Engineer: The target is N-glycosidase Npun_R5314 from Nostoc punctiforme: MTIYFYKVWQPYGCFSNFSPHGIHIQDTYWATVEHYYQAQKFVGSKDAAIIPLIHAAATPEEAAALGRCSTRQLRRDWDLVKTQIMREAVLKKFLTHADIREVLLKTGDELLVENSPTDSFWGCGANKAGLNHLGKTLMSVREEIRNLLSLTGIYE

The starting nanobody, numbered sequentially, is: QLQLVESGGGLVQAGGSMRLSCAASGTLDTYVFGWHRQAPGKQRELVAKILETLISYDDSVKGRFTISRDNTKNTVYLQMNSLKVEDTAVYYCAAIRLANRDNQYWGQGTQVTVSS

Here is the predicted structure of the unmutated complex.
Amino acid sequence: MTIYFYKVWQPYGCFSNFSPHGIHIQDTYWATVEHYYQAQKFVGSKDAAIIPLIHAAATPEEAAALGRCSTRQLRRDWDLVKTQIMREAVLKKFLTHADIREVLLKTGDELLVENSPTDSFWGCGANKAGLNHLGKTLMSVREEIRNLLSLTGIYE
Amino acid sequence: QLQLVESGGGLVQAGGSMRLSCAASGTLDTYVFGWHRQAPGKQRELVAKILETLISYDDSVKGRFTISRDNTKNTVYLQMNSLKVEDTAVYYCAAIRLANRDNQYWGQGTQVTVSS
């Protein structure tokens, strides 16, 4: 069946990038996947000075607001790298936090859909015709973790 | 190049406990760490592995052995309880990168001998 997720307080809310499941990437701690994702928009851009403000944001909502400001220049390759950047952060999140990893693995092979009415790239959008890239990322991470749990899968 | 140094092996009575350590020369974040063992005349076997909090054990050691890590010391541990004579082996720490299994790093091994 299809599993829909969206807000952190709803069923499967731990799949949201806003969930309070911090990650370490290259020795830097990020409070949520959203903090990391929004900061990565500005790596190498003339507006890279916003990165410490995004990193220090008290909430993922504040990090998102800082990262979505239309007056700042994104890194030039953002559209080429954003899905890989998201996948690396989501993989790290579920490798780090065993409780939510169990939730992800218990979904078996079910389709995962971010039920966002406003985001048709990462979610399904208002008409459910969106690309659902976050759901696809979670399903890819689910399979990679399943493979890593095989005792022989890494050392064969 | 990642360097791994095992310590903590030795002689222990059956039913006893021992803790092995594997000190890594760098961060643990990008590697799957495993403890392997090789008994005399036998093939080397993986007994436990860890990546972040993701942990797997061979059935022969489940409930008796515990793998863990300390990121502040870049060290991976194997706590071995309820030891049996069959656990006698040279124990090796190994690390492999997630994306490329051909990049494997091995320690020199530490002897564990369990006496009856």
């Amino acid at each position: 069946m299809t599993i829909y997720f969206y807000k952190v307080w709803q069923p499967y809310g731990c799949f949201s990038n806003f969930s309070p499941h911090g990650i370490h990437i290259q020795d830097t701690y990020w409070a949520t996947v959203e903090h990391y994702y929004q900061a990565q928009k500005f790596v190498g851009s003339k507006d890279a000075a916003i990165i410490p403000l995004i990193h220090a944001a008290a909430t993922p909502e504040e990090a998102a607001a800082l990262g979505r400001c239309s007056t700042r220049q994104l890194r030039r390759d953002w559209d080429l790298v954003k899905t890989q950047i998201m996948r690396e952060a989501v993989l790290k999140k579920f490798l780090t936090h065993a409780d939510i990893r169990e939730v992800l693995l218990k979904t078996g092979d079910e389709l995962l859909v971010e039920n966002s009415p406003t985001d048709s790239f990462w979610g399904c959008g208002a008409n459910k015709a969106g690309l659902n890239h976050l759901g696809k990322t979670l399903m890819s991470v689910r399979e990679e973790i399943r493979n890593l749990l095989s005792l022989t899968g890494i050392y064969e | 190049q990642l360097q791994l140094v095992e310590s903590g092996g030795g002689l222990v009575q059956a039913g006893g406990s021992m803790r092995l350590s594997c000190a890594a020369s760098g961060t643990l974040d990008t590697y799957v760490f495993g403890w392997h063992r090789q008994a005399p005349g036998k093939q080397r076997e993986l007994v436990a592995k860890i990546l972040e909090t993701l942990i797997s054990y061979d059935d022969s050691v489940k409930g008796r052995f515990t793998i863990s890590r300390d990121n502040t010391k870049n060290t991976v541990y194997l706590q071995m309880n309820s030891l049996k004579v069959e656990d006698t082996a040279v124990y090796y720490c190994a690390a492999i990168r997630l994306a490329n299994r051909d990049n494997q790093y091995w320690g020199q091994g530490t002897q564990v001998t369990v006496s009856s």

Analyst: All structures and binding effects here are computed predictions, not measurements.

Engineer: The starting nanobody has no reliable pose, so contacts for its Val32, in CDR1, are unknown. What does V32L do?

Analyst: Computed binding goes up, and this becomes the baseline. Leu32 only grazes target Leu151, Ile154 and Tyr155, though its extra length may help it reach that hydrophobic patch.

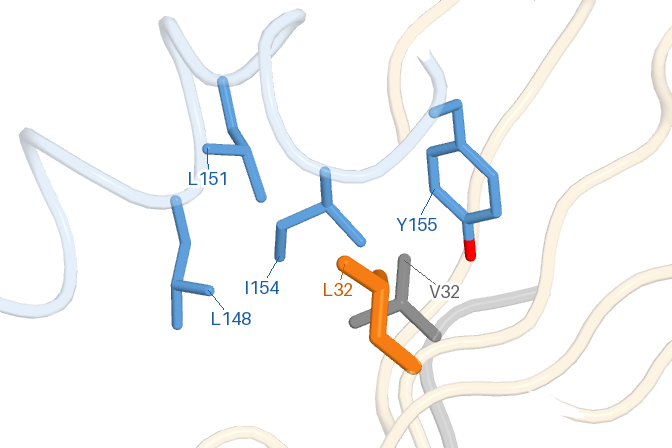
V32L, with the old side chain gray, the new one orange, and target Leu148, Leu151, Ile154 and Tyr155 blue. Throughout, dashed lines are the polar contacts of just the one model drawn; the text counts only contacts that most of the models share.

Engineer: Next come L51A and S56T in CDR2, with A99L and D102G in CDR3. Leu51 rests on target Leu95, Ser56 brushes target Leu149, and the other two lack steady contacts.

Analyst: Predicted binding is far stronger, and all four join the baseline. Leu99 lies against target Arg87, Glu88 and Leu91, its backbone hydrogen-bonding to Glu144. The other three sites are much as before, while binder Leu32 gains target Leu148 and binder Leu98 gains target Leu95. Added hydrophobic packing probably helps, but no single change can take the credit.

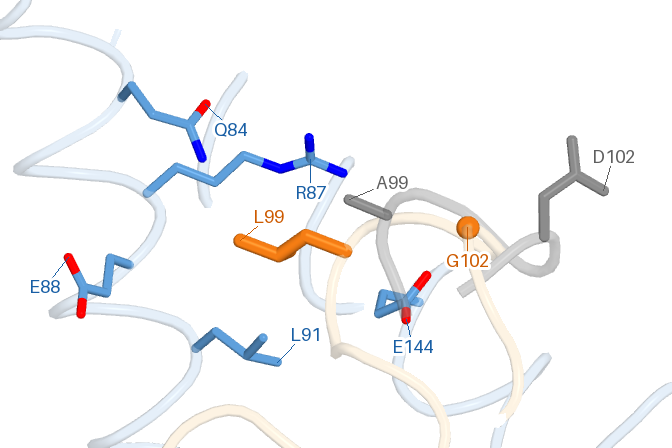
A99L and D102G near target Arg87, Glu88, Leu91 and Glu144, with the old binder overlaid on the new pose.

Engineer: Binder Leu98 nestles among target Leu91, Leu95 and Leu148. What about L98F?

Analyst: Predicted affinity is lower, so leucine stays. The ring trades target Leu148 for Lys92, and binder Leu32 also loses that leucine. Phenylalanine may be too bulky here.

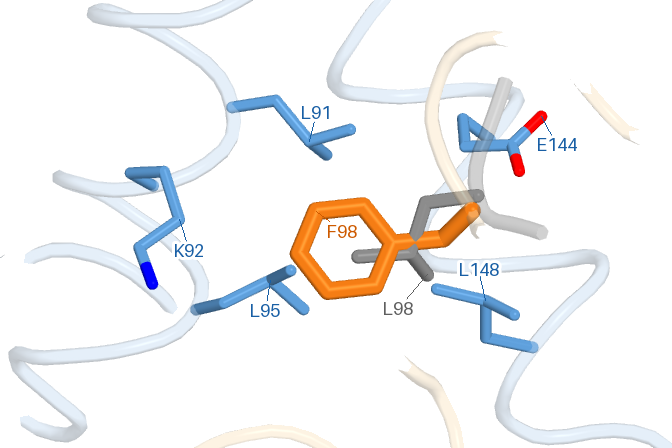
L98F beside target Leu91, Lys92, Leu95 and Leu148.

Engineer: Suppose L98F comes with A51V, T53V and I96L. On the target, Ala51 touches Leu95, Ile96 touches Ile154, and Thr53 hydrogen-bonds to Arg101 and the backbone of Leu95 and Thr96.

Analyst: That is a far poorer predicted binder than the baseline, with no dependable pose. Valine lacks threonine's hydrogen-bonding hydroxyl, a plausible cause, though the changes are not separated.

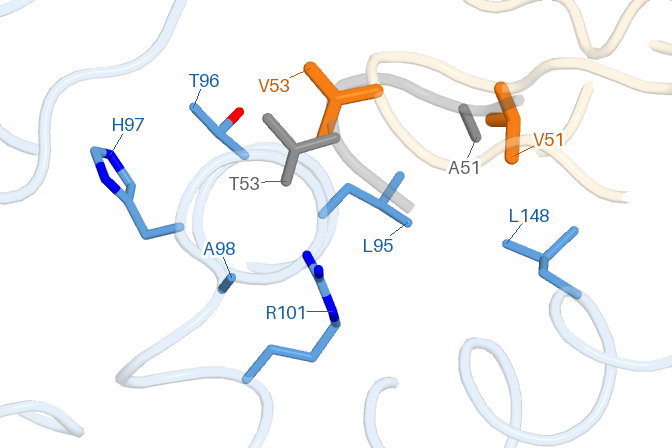
T53V and A51V near target Leu95, Thr96 and Arg101.

Engineer: How about E52L, L54F, A94Y and I96F? Glu52 forms a salt bridge with target Lys92, and Leu54 contacts target Leu95, Arg101 and Leu149. Ile96 meets target Ile154, which Ala94 only skims.

Analyst: Computed binding goes down sharply, and none is kept. The binder cannot be placed reliably. Removing a charge partner while adding three aromatic rings may spoil the fit.

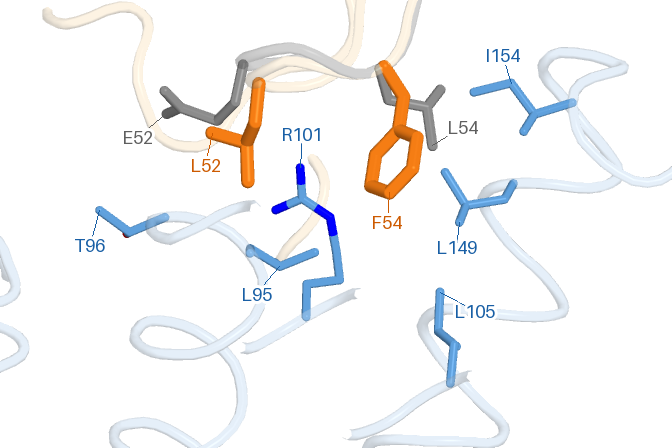
L54F and E52L near target Leu95, Arg101 and Leu149, with the old binder overlaid on the new pose.

Engineer: Now D29Q, A51M, L99Y and Q104R. Asp29 hydrogen-bonds with target Gln26 and Lys92, Ala51 meets target Leu95, Leu99 spans target Arg87, Glu88 and Leu91, and Gln104 touches target Tyr155.

Analyst: Predicted binding is much weaker, so the baseline holds. Gln29 adds contacts and Arg104 pairs with target Glu156, but Tyr99 loses target Arg87 and Glu144. Met51 still meets target Leu95. Extra bulk at binder positions 51 and 99 may outweigh the gains.

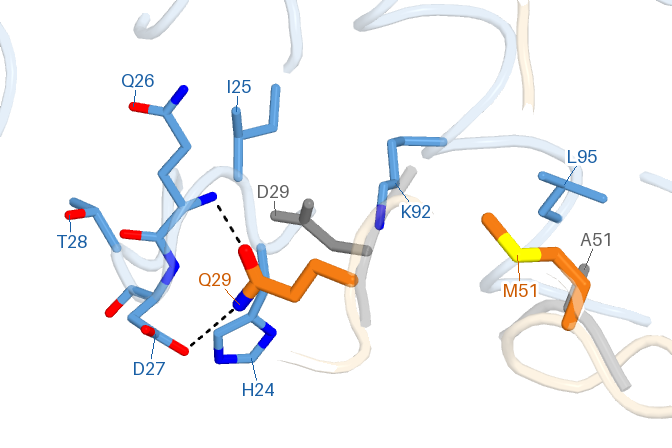
D29Q and A51M near target Gln26, Asp27, Lys92 and Leu95.

Engineer: And Q104W alone, replacing that glutamine on target Tyr155?

Analyst: Predicted affinity is about the same, and Gln104 stays. Tryptophan reaches target Leu151 and Glu156, while binder Trp106 loses target Tyr155, so the exchanges may cancel.

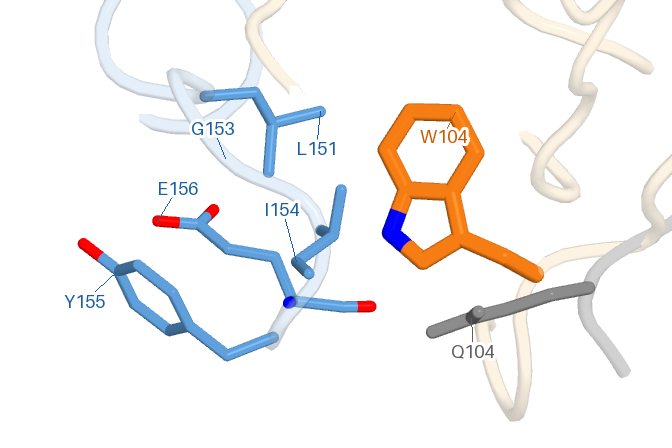
Q104W beside target Leu151, Tyr155 and Glu156.

Engineer: Another candidate has K49Y, T53Y, I96L and R101H. Lys49 hydrogen-bonds to the target backbone at Leu148, Leu149 and Leu151, as Thr53 does at Leu95 and Thr96. Ile96 contacts target Ile154, and the binder's Arg101 grazes target Leu151 and Glu156.

Analyst: Computed binding drops far below the baseline. No trustworthy pose emerges, perhaps because bulky tyrosines cannot reproduce those hydrogen bonds.

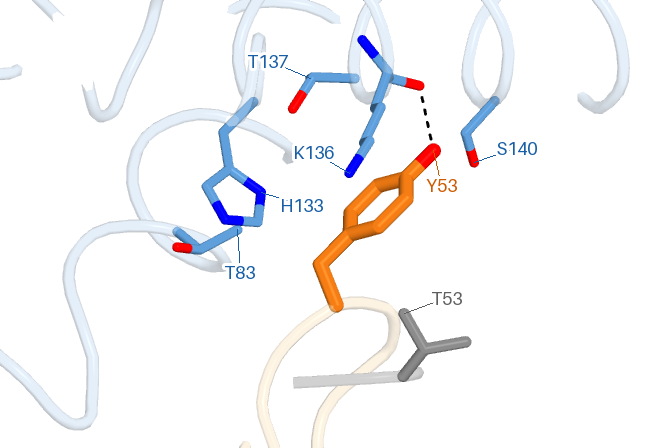
T53Y with target Thr83, His133, Lys136, Thr137 and Ser140, the old binder overlaid on the new pose.

Engineer: What of T53N, A94F, L98N and Q104M? Thr53 has its hydrogen bonds, Leu98 sits among three target leucines, Ala94 skims target Ile154, and Gln104 touches target Tyr155.

Analyst: It is a much poorer predicted binder and is dropped. The pose moves, with Phe94 and Met104 against target Tyr155. Asn53 keeps only a bond to the backbone of target Thr96, and Asn98 has no stable partner. A polar amide probably suits the leucine patch poorly.

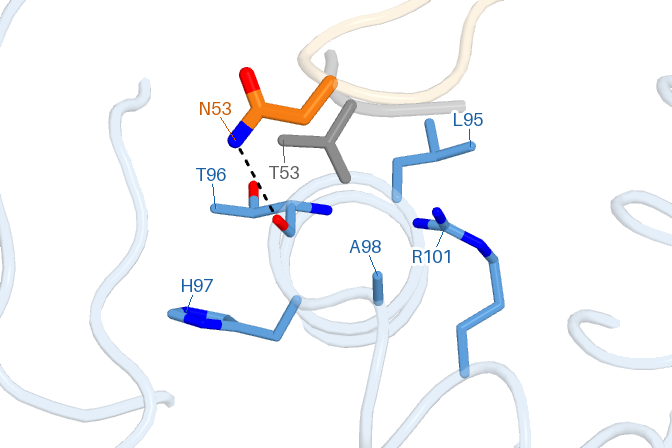
T53N beside target Leu95, Thr96 and Arg101.

Engineer: Binder Leu32 lies against target Leu148 and Ile154. How does L32Q fare?

Analyst: Predicted affinity is far lower, so Leu32 remains. Glutamine meets target Tyr155 instead, and binder Lys49 loses hold of target Leu149. Together with valine's result, this suggests the site needs both reach and hydrophobicity.

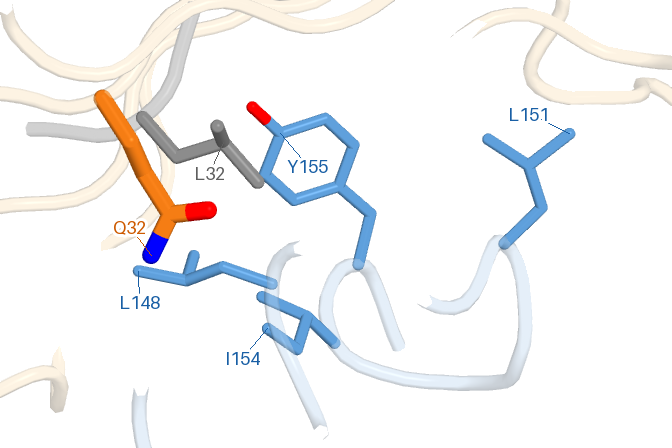
L32Q near target Leu148, Ile154 and Tyr155.

Engineer: Binder Asn103, in CDR3, has no lasting target contact. What happens with N103W?

Analyst: Predicted binding is stronger, making this the baseline. Trp103 merely brushes target Glu156, but the pose shifts. Binder Thr27 gains a hydrogen bond to target Asp27, binder Asp29 settles against target His24 and Ile25, and some contacts elsewhere are lost. Tryptophan's own contact does not explain the gain.

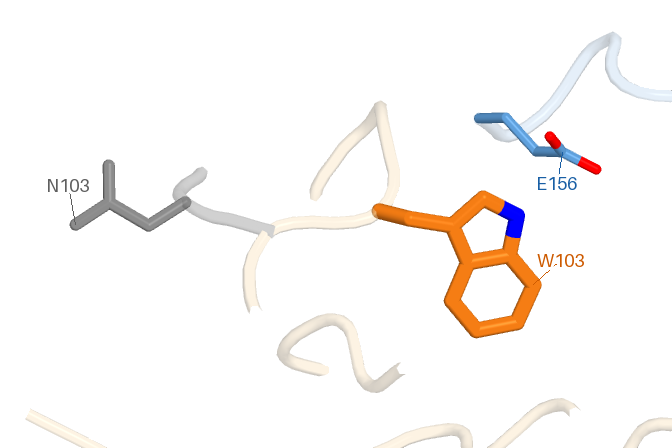
N103W near target Glu156, with the old binder overlaid on the new pose.

Engineer: Binder Thr56 now touches target Leu149 and Leu151 and hydrogen-bonds to the backbone of Leu148. And T56I?

Analyst: Computed binding is essentially unchanged, and threonine stays. Isoleucine keeps the packing without the hydrogen bond, so its larger nonpolar surface may compensate.

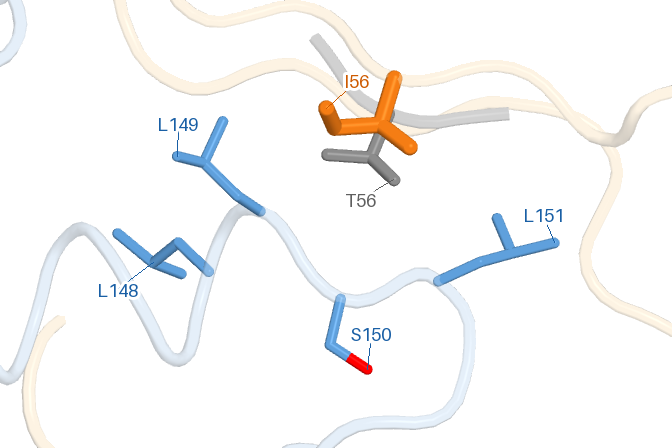
T56I beside target Leu148, Leu149 and Leu151.

Engineer: What about T27R, at the threonine bonded to target Asp27?

Analyst: This candidate is a poorer predicted binder and is set aside. Arg27 makes a salt bridge with that aspartate, but binder Asp29 loses target His24, Ile25 and its bond to Gln26. Accommodating the long arginine may displace the loop.

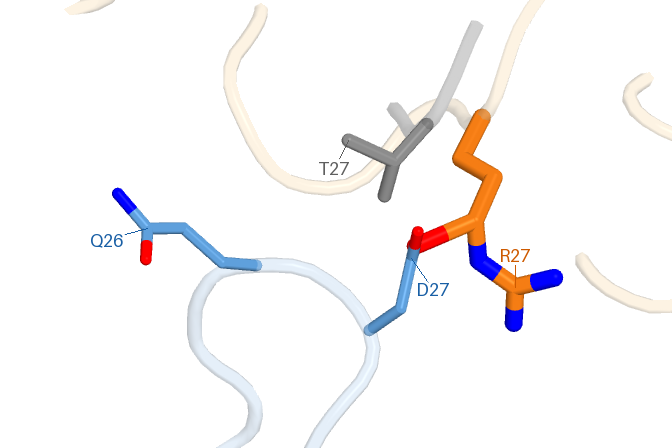
T27R beside target Gln26 and Asp27.

Engineer: And T27N, replacing the same hydrogen-bonded threonine?

Analyst: Predicted affinity holds about level, so Thr27 remains. Asparagine rests on target Asp27 without the bond, and seems small enough to leave binder Asp29 undisturbed.

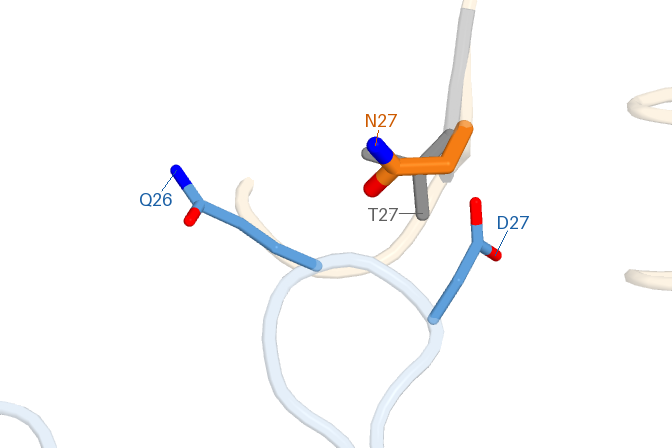
T27N beside target Gln26 and Asp27.

Engineer: Consider T30N, T56D, L99G and R101K. Thr56 contacts target Leu148, Leu149 and Leu151, and Leu99 contacts target Arg87, Leu91 and Glu144. Binder Thr30 and Arg101 only graze the target.

Analyst: Computed binding goes down, and the baseline stands. In a shifted pose, Gly99 has only a backbone bond to target Glu144, Asp56 and Asn30 make faint contact, and Lys101 has nothing steady. Lost packing at binder positions 56 and 99 is a likely contributor.

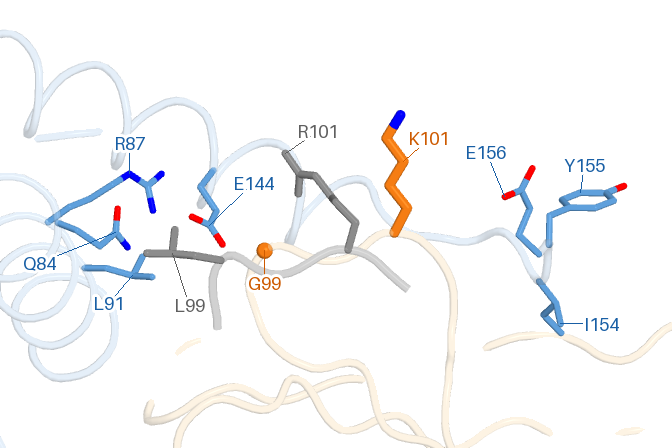
L99G and R101K near target Arg87, Leu91, Glu144 and Tyr155.

Engineer: Which design is best overall?

Analyst: The one with V32L, L51A, S56T, A99L, D102G and N103W, a far better predicted binder than the start, with a confidently modelled interface: QLQLVESGGGLVQAGGSMRLSCAASGTLDTYLFGWHRQAPGKQRELVAKIAETLITYDDSVKGRFTISRDNTKNTVYLQMNSLKVEDTAVYYCAAIRLLNRGWQYWGQGTQVTVSS

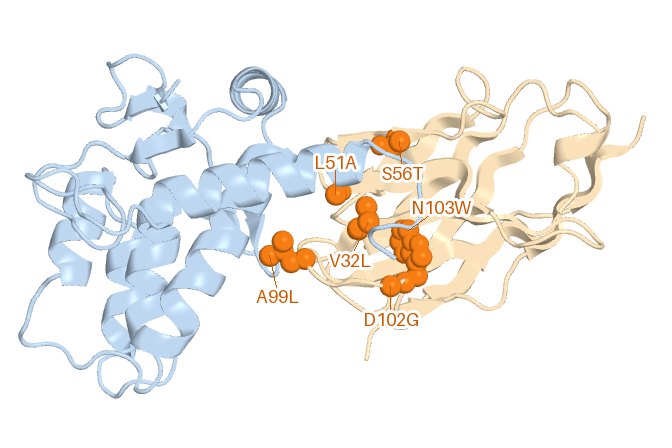
The final complex, with the target pale blue, the binder pale orange, and side chains that differ from the start as orange spheres.

Engineer: What does this target want from a binder?

Analyst: The predictions favor medium-sized aliphatic side chains against its helices: binder Leu32, Leu54, Leu98 and Leu99, with a small Ala51, cover target Leu91, Leu95, Leu148 and Leu149. Around them, binder Asp29, Lys49 and Thr53 hydrogen-bond to the target backbone, and Glu52 pairs with target Lys92, though these four are only changed in combinations. Tryptophan is favored at binder position 103, while 56 accepts threonine or isoleucine and 27 threonine or asparagine.

The predictions argue against a polar residue at binder position 32, phenylalanine at 98, arginine at 27, and combinations that remove Thr53 or Leu99. A new salt bridge may not be worth the packing it disturbs.